A phenylalanine on one of the target's helices sits in a stretch of nonpolar side chains, with charged residues at either end. The target is HsdS, the DNA-recognition subunit of the EcoKI restriction-modification system, and the binder is a helical miniprotein of 65 residues. Every structure and binding outcome here is a computational prediction, not a measurement.

Target sequence: MNEQFKIADFLTTLDRKVNLLEKKLDIFKDFKKFCMEQLFAQKLRFKNANGENYPDWEKMKLSDIFVVGKAGGTPKSTEDEYYNGDIPFLSIADMTSQGKYISNTTKTITKEGLNNSSAWIVPENSLLYSIYASVGFVAINKTPMSTSQAIFGIILKNNINIEYIYYYLLDYKKYIHRLTETGTQGNLNSKIVNDIIINTPTKEEQDIIANFLTEIDNKIDKIAIELENTKEFKKGLLQQMFC

Starting binder: MSEEIKREIEELLKELEKGGEPPEYVPKLLEVGEKYDLTDEGWKVFLKLAKDFYYRLFEAEEEVR

Here is the predicted structure of the unmutated complex.
């Protein structure tokens, strides 16, 4: 068997590995989705540290569990002095491209931009919720940042686990079409967001649920990294063959 | 964990052994259920999800062969 056949066989093996990793990634994502559905339907429950059942969950409005909840603002785009400053400015595109945690923005604004608009600084570890364009995306910012008016910033009360609310709203996306305005494509407003019903367990149970779902996400991330590494290895091998 | 749930776990593992050695994901999922101290109702739901998860992985591996 000559060298060309050995390389072709190895590339075929890499293709099968990529295919299997893609299938595993989808299967794990579906498993996460089903676990979230069962948890938020209260069919999958945990016991407390004493081996006892947790109390029934309380129905609360999202506005009952946050300290601050409001949309951002976009400084006038024709004013050059409002942009290219030191304040990160989050767009929907930035938000939807980074997943659960947001650390980066493609744009920045100046203090003048901030002060001459409805923009505000959402502190680190706040919830970000999209209300226009790509509605129902949820994330957590890891640096202080401003956002466009399409993004609702939420600072939660101290007794609320931010990651519990992240996963709750991630699951809630399947219902979002029922909340949008009649006869329009999919926009939310602050009244609709404030009135979202959050089925709210004790802080201890919120922490357990969030930790359980985070462990599944960590496995998904490891599979996604292995998939990307395998694709990059295959790409590098093909480039070596071409050269 | 109740004796009923222990029997359901044993029956699941025996069922999976008929198709060959279960993938490592199933034992790891059962460890997660024990780690988080599920209620008996929670265990019934979790075992059902774990079984469905196993068969989907098994089918994916067969399709790649």
């Amino acid at each position: 068997m000559n060298e060309q056949f050995k390389i072709a066989d190895f590339l075929t093996t890499l293709d099968r590995k990529v295919n299997l990793l893609e299938k595993k990634l989808d299967i794990f994502k579906d498993f996460k989705k089903f676990c979230m559905e069962q948890l938020f339907a209260q069919k999958l429950r945990f016991k407390n540290a004493n081996g006892e059942n947790y109390p029934d969950w309380e129905k609360m409005k999202l506005s009952d569990i946050f300290v601050v909840g409001k949309a951002g603002g976009t400084p006038k785009s024709t004013e050059d002095e409002y942009y290219n400053g030191d304040i990160p400015f989050l767009s929907i595109a930035d938000m939807t491209s980074q997943g659960k945690y947001i650390s980066n923005t493609t744009k920045t604004i100046t203090k003048e931009g901030l002060n001459n608009s409805s923009a505000w600084i959402v502190p680190e570890n706040s919830l970000l919720y999209s209300i226009y364009a790509s509605v129902g995306f949820v994330a957590i910012n890891k640096t202080p940042m401003s956002t466009s008016q399409a993004i609702f910033g939420i600072i939660l009360k101290n007794n609320i686990n931010i990651e519990y609310i992240y996963y709750y709203l991630l699951d809630y996306k399947k219902y979002i079409h029922r909340l949008t305005e009649t006869g329009t494509q999919g926009n939310l407003n602050s009244k609709i967001v404030n009135d979202i019903i959050i089925n709210t367990p004790t802080k201890e149970e919120q922490d357990i649920i969030a930790n359980f779902l985070t462990e599944i996400d960590n496995k998904i991330d490891k599979i996604a990294i292995e998939l990307e590494n395998t694709k990059e290895f295959k790409k590098g091998l093909l480039q070596q063959m071409f050269c | 964990m109740s004796e009923e749930i222990k029997r359901e776990i044993e029956e699941l593992l025996k069922e999976l052994e008929k198709g060959g050695e279960p993938p490592e994901y199933v034992p790891k999922l059962l460890e997660v259920g024990e780690k988080y101290d599920l209620t008996d109702e929670g265990w019934k739901v979790f075992l059902k999800l774990a079984k469905d998860f196993y068969y989907r992985l098994f089918e994916a591996e067969e399709e790649v062969r």

That phenylalanine is Phe31. The binder covers it and its surroundings with its second and third helices and the loop between them. Each variant is compared with the parent, the best design up to that point.

## K28F

Lys28, in the binder's second helix, has no steady contact with the target. With phenylalanine there, the variant is expected to be a much stronger binder and becomes the parent. The ring rests against the target's Lys219, and binder residues Phe46 and Leu57 gain contacts with target Phe31 and Phe28, respectively. A lysine's hydrocarbon stem suits a ring, and losing a positive charge near Lys219 may also help.

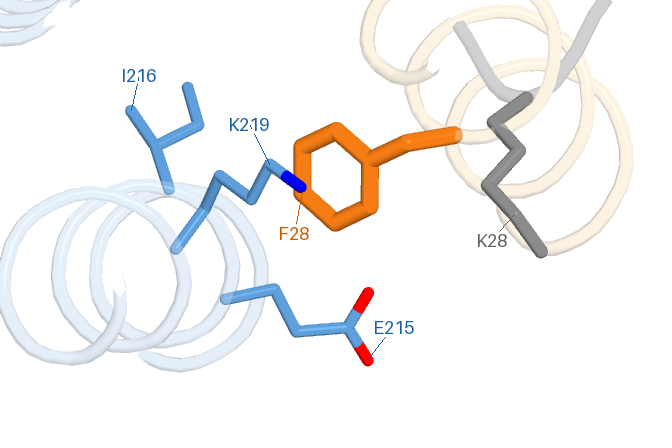
K28F near target Glu215, Ile216 and Lys219, with the old side chain in gray, the new one in orange and the target's residues in blue. Dashes in these pictures mark polar contacts in a single prediction; a bond that most other predictions lack is treated as absent in the text.

## T39E

Thr39, in the binder's loop, forms a backbone-to-backbone hydrogen bond with the target's Arg45 and leans on Arg45 and Lys47. Glutamate is expected to give a much weaker binder. No reliable pose emerges, despite the positive charges nearby. Threonine's short, branched side chain may help shape the loop for backbone pairing.

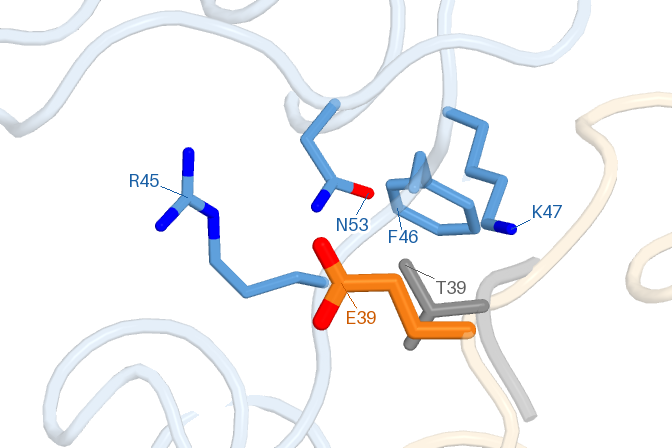
T39E beside target Arg45, Phe46 and Lys47.

## T39W

Tryptophan now replaces the same threonine, next to target Arg45 and Lys47. Again a much weaker binder is expected. The complex cannot be modelled with confidence, so the cause is uncertain, but a bulky ring may disturb the loop.

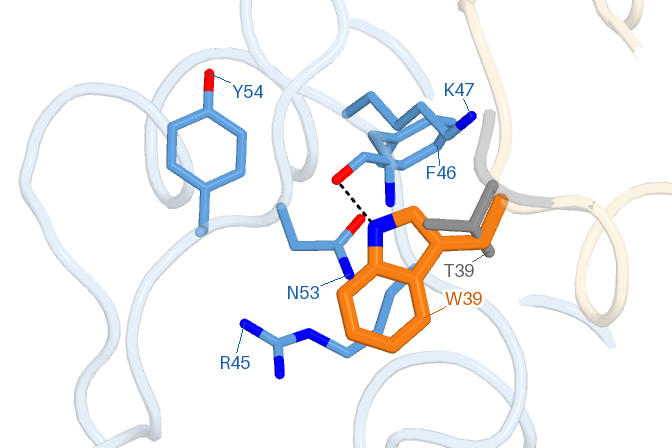
T39W with target Arg45, Lys47 and Tyr54.

## E24I

The binder's Glu24, in the second helix, makes a salt bridge with target Lys219. Isoleucine leaves expected binding about the same, and the parent stays. Ile24 finds no lasting partner, but the binder's Glu31 takes over the pairing with Lys219, which may compensate.

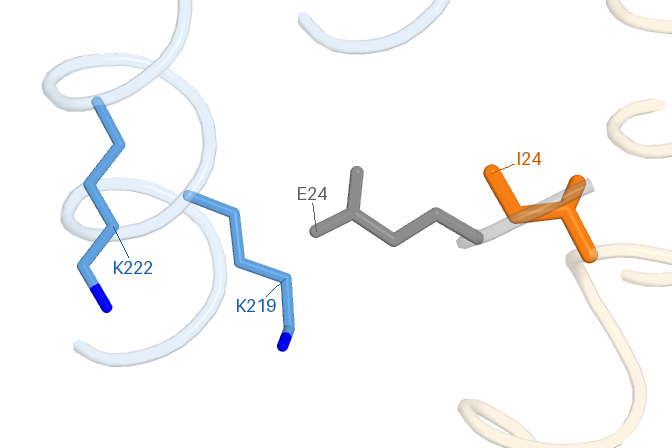
E24I near target Lys219 and Lys222.

## F53Y

Phe53, in the binder's third helix, lies against target Ile27, Asp30, Phe31 and Phe34. Adding a hydroxyl is expected to make a much weaker binder. Tyrosine touches the same residues, while binder Leu57 loses contact with target Phe28. The hydroxyl is probably costly to bury in these largely nonpolar surroundings.

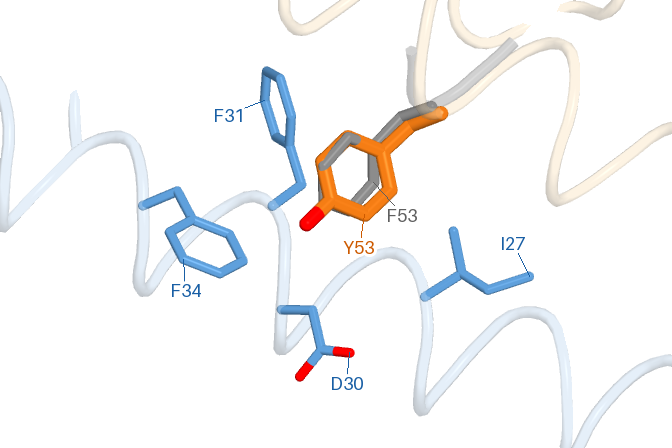
F53Y among target Ile27, Asp30, Phe31 and Phe34.

## K35N

Lys35, in the binder's second helix, rests on target Glu215 and forms a salt bridge with it. The asparagine variant is expected to bind about as well as the parent and is not kept. Asn35 makes no regular contact, and binder Glu31 again pairs with target Lys219. The original bridge seems dispensable, as charge pairs open to water often are.

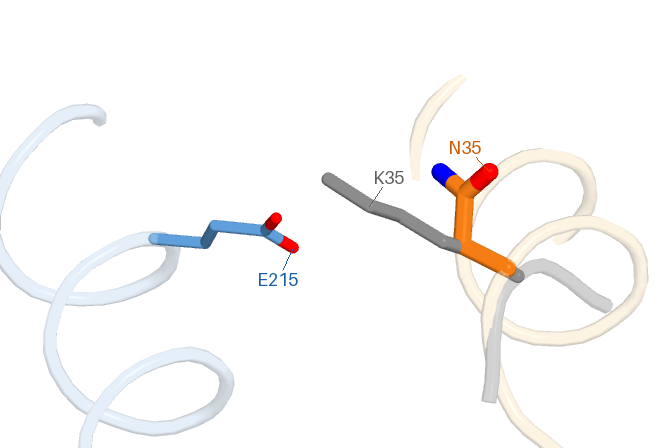
K35N opposite target Glu215.

## F53N

This mutation puts asparagine in place of the binder ring that covers target Ile27, Asp30, Phe31 and Phe34. The expected result is a much weaker binder, for which no dependable pose is found. A small polar side chain presumably leaves the hydrophobic patch poorly covered.

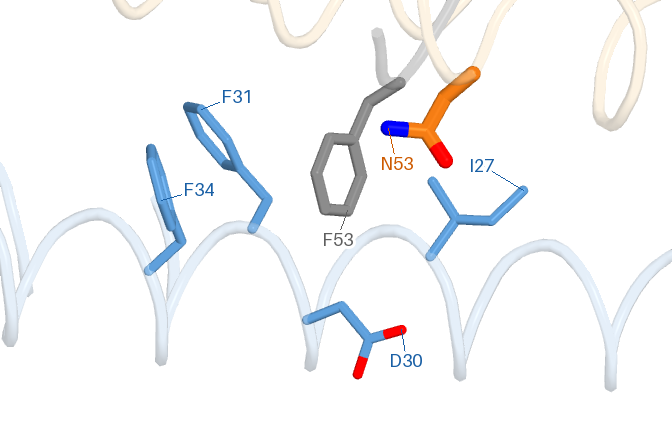
F53N facing target Ile27, Phe31 and Phe34.

## E41L

Glu41, early in the binder's third helix, only grazes target Lys43. Yet with leucine, the design is expected to be a much weaker binder. Its placement on the target becomes uncertain, and so slight a contact does not explain why. Glutamate may stabilize the start of the helix or attract the target's positively charged loop.

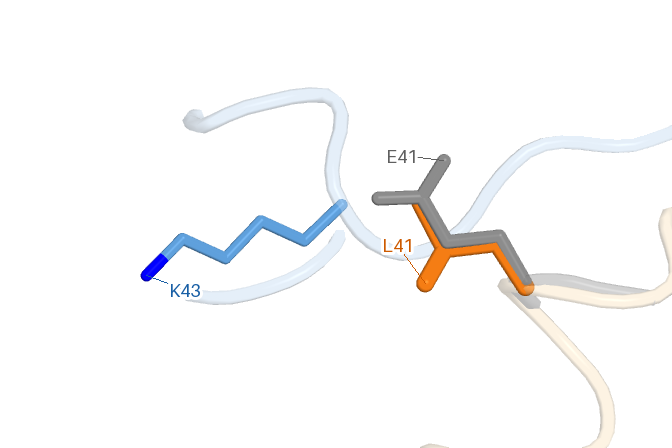
E41L near target Lys43.

## L38M

Leu38, in the binder's loop, nestles against target Leu44 and Phe46. Methionine is expected to make a stronger binder, and this variant becomes the parent. Met38 keeps both partners, while the binder's Phe28 gains contact with target Phe31 and its Leu29 loses it. The longer, more flexible side chain may fit this nonpolar recess more comfortably.

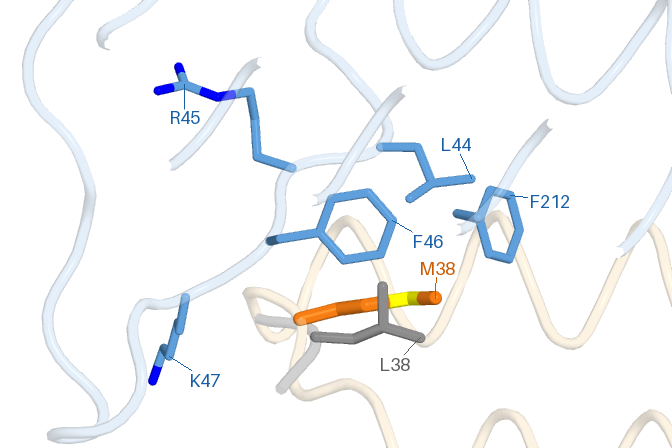
L38M with target Leu44, Phe46 and Phe212.

## R65D

Arg65 ends the binder chain and has no consistent target contact. Reversing its charge is expected to yield a weaker binder. Asp65 finds no partner either, and the small shifts elsewhere offer no clear explanation.

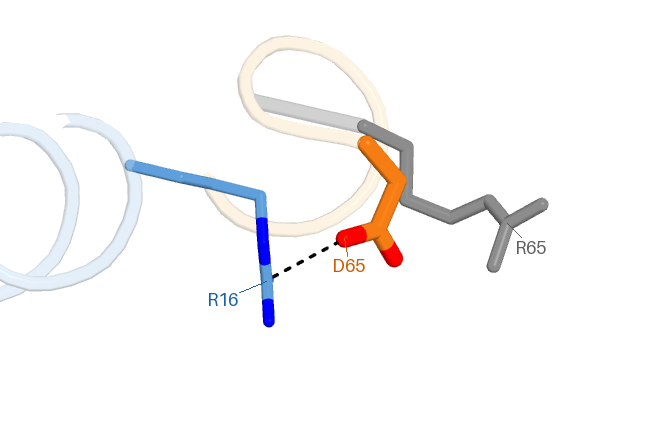
R65D near target Arg16.

## L57Y

The binder's Leu57, in the third helix, touches target Lys24, Ile27 and Phe28. A weaker binder is expected with tyrosine. The new ring keeps only Lys24, suggesting that it is too long or rigid to settle against the nonpolar residues that leucine reaches.

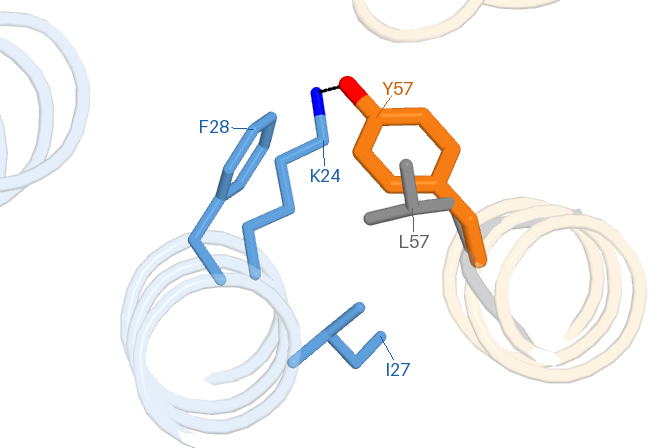
L57Y beside target Lys24, Ile27 and Phe28.

## E63K

Near the end of the binder's third helix, Glu63 forms a salt bridge with target Lys23. The lysine variant is expected to be a weaker binder. Lys63 hardly reaches Lys23, probably because an attractive pair has become two like charges.

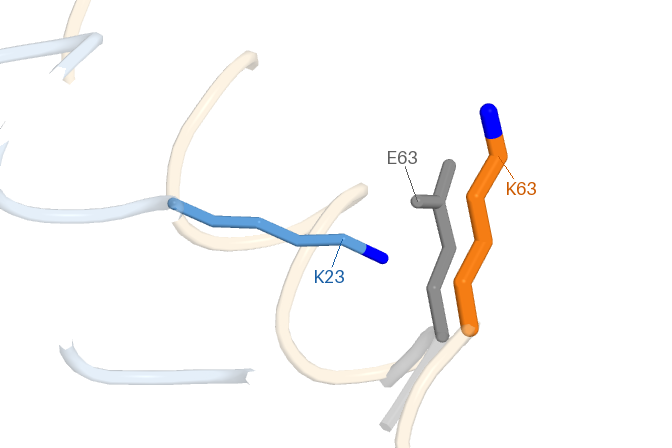
E63K opposite target Lys23.

## A50I

Ala50, in the binder's third helix, just brushes target Phe31. With isoleucine, a stronger binder is expected, and the mutation is carried forward. Ile50 makes full contact with the ring, apparently filling space that alanine leaves open. The binder's Leu29 also returns to Phe31 as its Phe28 moves off.

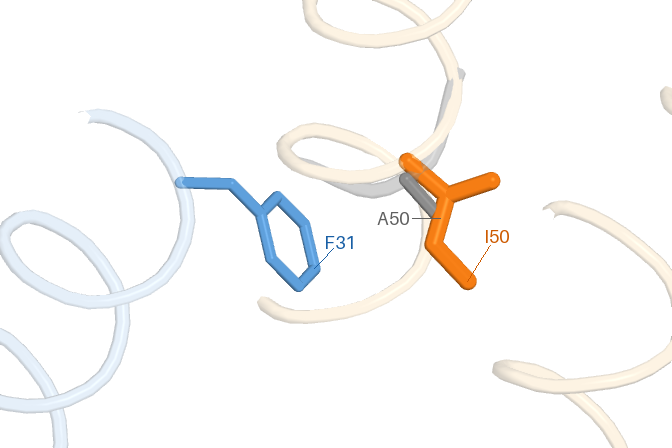
A50I next to target Phe31.

## L29R

From the binder's second helix, Leu29 presses against target Phe31. Arginine is expected to make this a much weaker binder. Arg29 has no stable target contact, and binder Val32 and Tyr36 lose touch with target Glu215 and Asn211, respectively. A charged group likely fits badly in the hydrophobic cluster around Phe31.

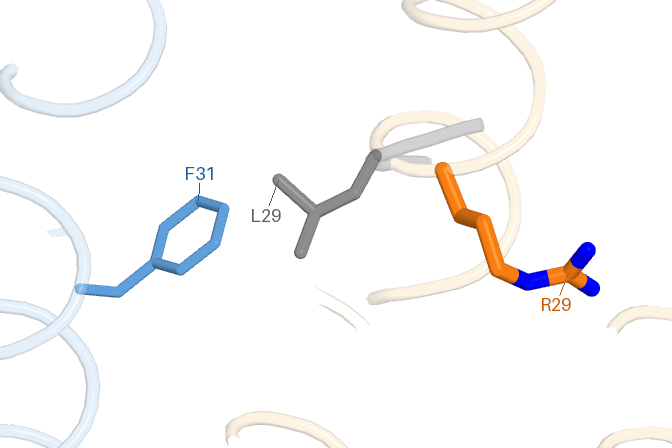
L29R next to target Phe31.

## T39Y

In the current parent, Thr39 pairs with the backbone of target Arg45 and touches Arg45 and Phe46. The tyrosine variant is expected to be a much weaker binder. It nevertheless keeps these contacts, reaches target Lys47 and hydrogen bonds to target Asn53, although binder Val45 loses target Lys43. The contacts hardly explain the drop, but as with glutamate and tryptophan, the loop may need threonine's compact shape.

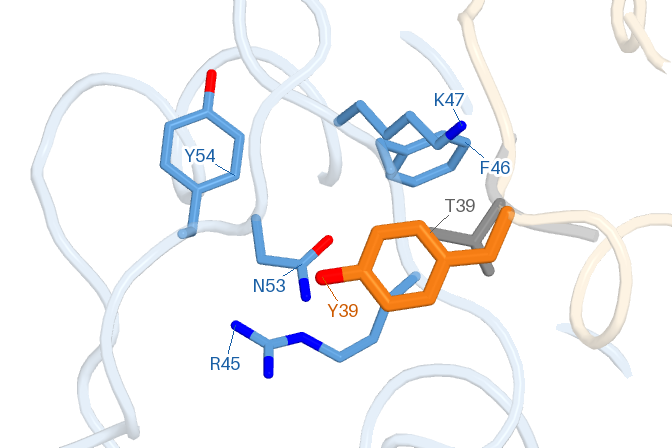
T39Y with target Arg45, Phe46, Lys47 and Asn53.

## I50L

Here leucine replaces the binder's Ile50, which sits against target Phe31. The variant is expected to be neither a stronger nor a weaker binder to any clear degree, so isoleucine stays. Leu50 touches the same ring, suggesting that nonpolar bulk matters more here than where the side chain branches.

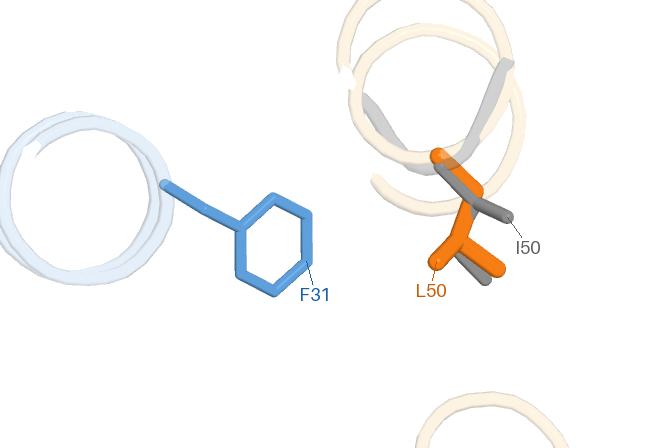
I50L beside target Phe31.

## L49V

Leu49, in the binder's third helix, contacts target Phe31, Phe34 and Cys35. Shortening it to valine is expected to produce a much weaker binder. Val49 no longer reaches Cys35, and binder Phe46 and Ile50 lose contact with target Cys35 and Phe31, respectively. Valine probably loosens the whole cluster, and it is also less favorable in a helix.

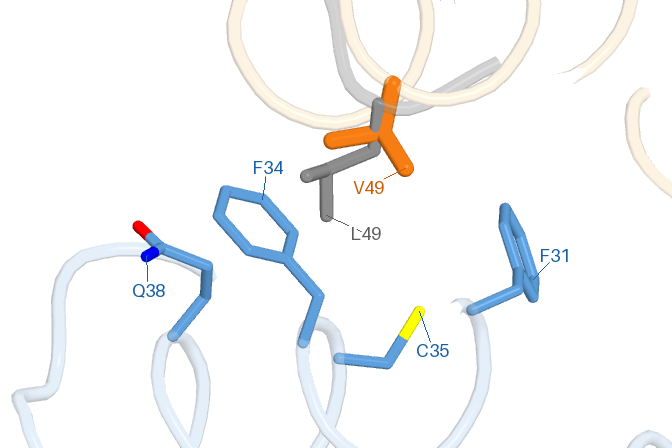
L49V among target Phe31, Phe34, Cys35 and Gln38.

## F53W

The binder's Phe53 now rests on target Ile27, Phe28 and Phe31. Enlarging it to tryptophan is expected to give a weaker binder, though the penalty is milder than those seen earlier for tyrosine and asparagine. Trp53 keeps the same partners, but binder Leu57 loses target Ile27. The larger ring may cover the patch while crowding its neighbor.

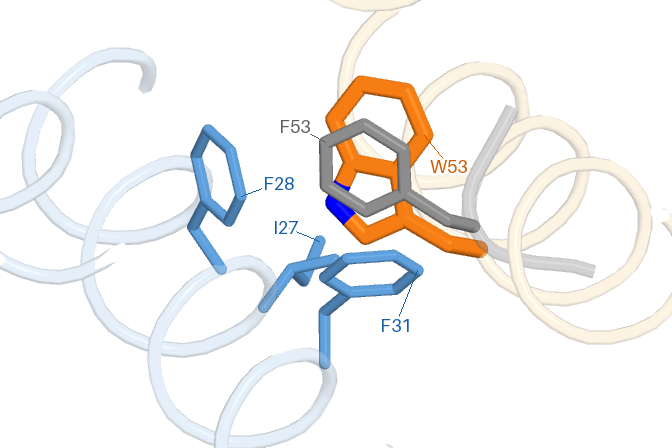
F53W against target Ile27, Phe28 and Phe31.

## What this target wants

The best design combines K28F, L38M and A50I. It is expected to be a much stronger binder than the starting design, and its interface is predicted with confidence.

Final binder: MSEEIKREIEELLKELEKGGEPPEYVPFLLEVGEKYDMTDEGWKVFLKLIKDFYYRLFEAEEEVR

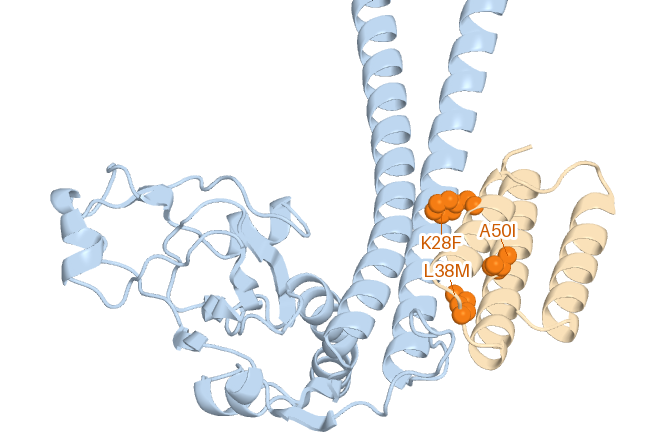
The final complex, with the target in pale blue, the binder in pale orange and the side chains that differ from the start as orange spheres.

Above all, the predictions favor a closely fitted hydrophobic cluster around the target's Phe31, built from binder positions 29, 46, 49, 50 and 53. Leucine suits 29 and 49, either isoleucine or leucine suits 50, and phenylalanine beats every alternative tried at 53. Leucine at 57 extends the cover over target Ile27.

Beside this cluster, the predictions favor phenylalanine at binder position 28, against target Lys219, and methionine at 38, against target Leu44, Phe46 and Phe212. Binder Asp37 and Thr39 pair with the backbone of the target's loop, and threonine is preferred at 39. Binder Tyr36 spans target Phe46, Ile208 and Phe212 and hydrogen bonds to Glu215, though it was never varied.

Among the binder's charges, the predictions favor glutamate at 63, opposite target Lys23, and keeping Glu41 and Arg65, for less clear reasons. Glu24 and Lys35 can each be replaced at little predicted cost. The changes to avoid are polar or charged groups in the central cluster, a shorter side chain at 49, larger rings at 53 or 57, and long or bulky residues at 39, even when they add contacts.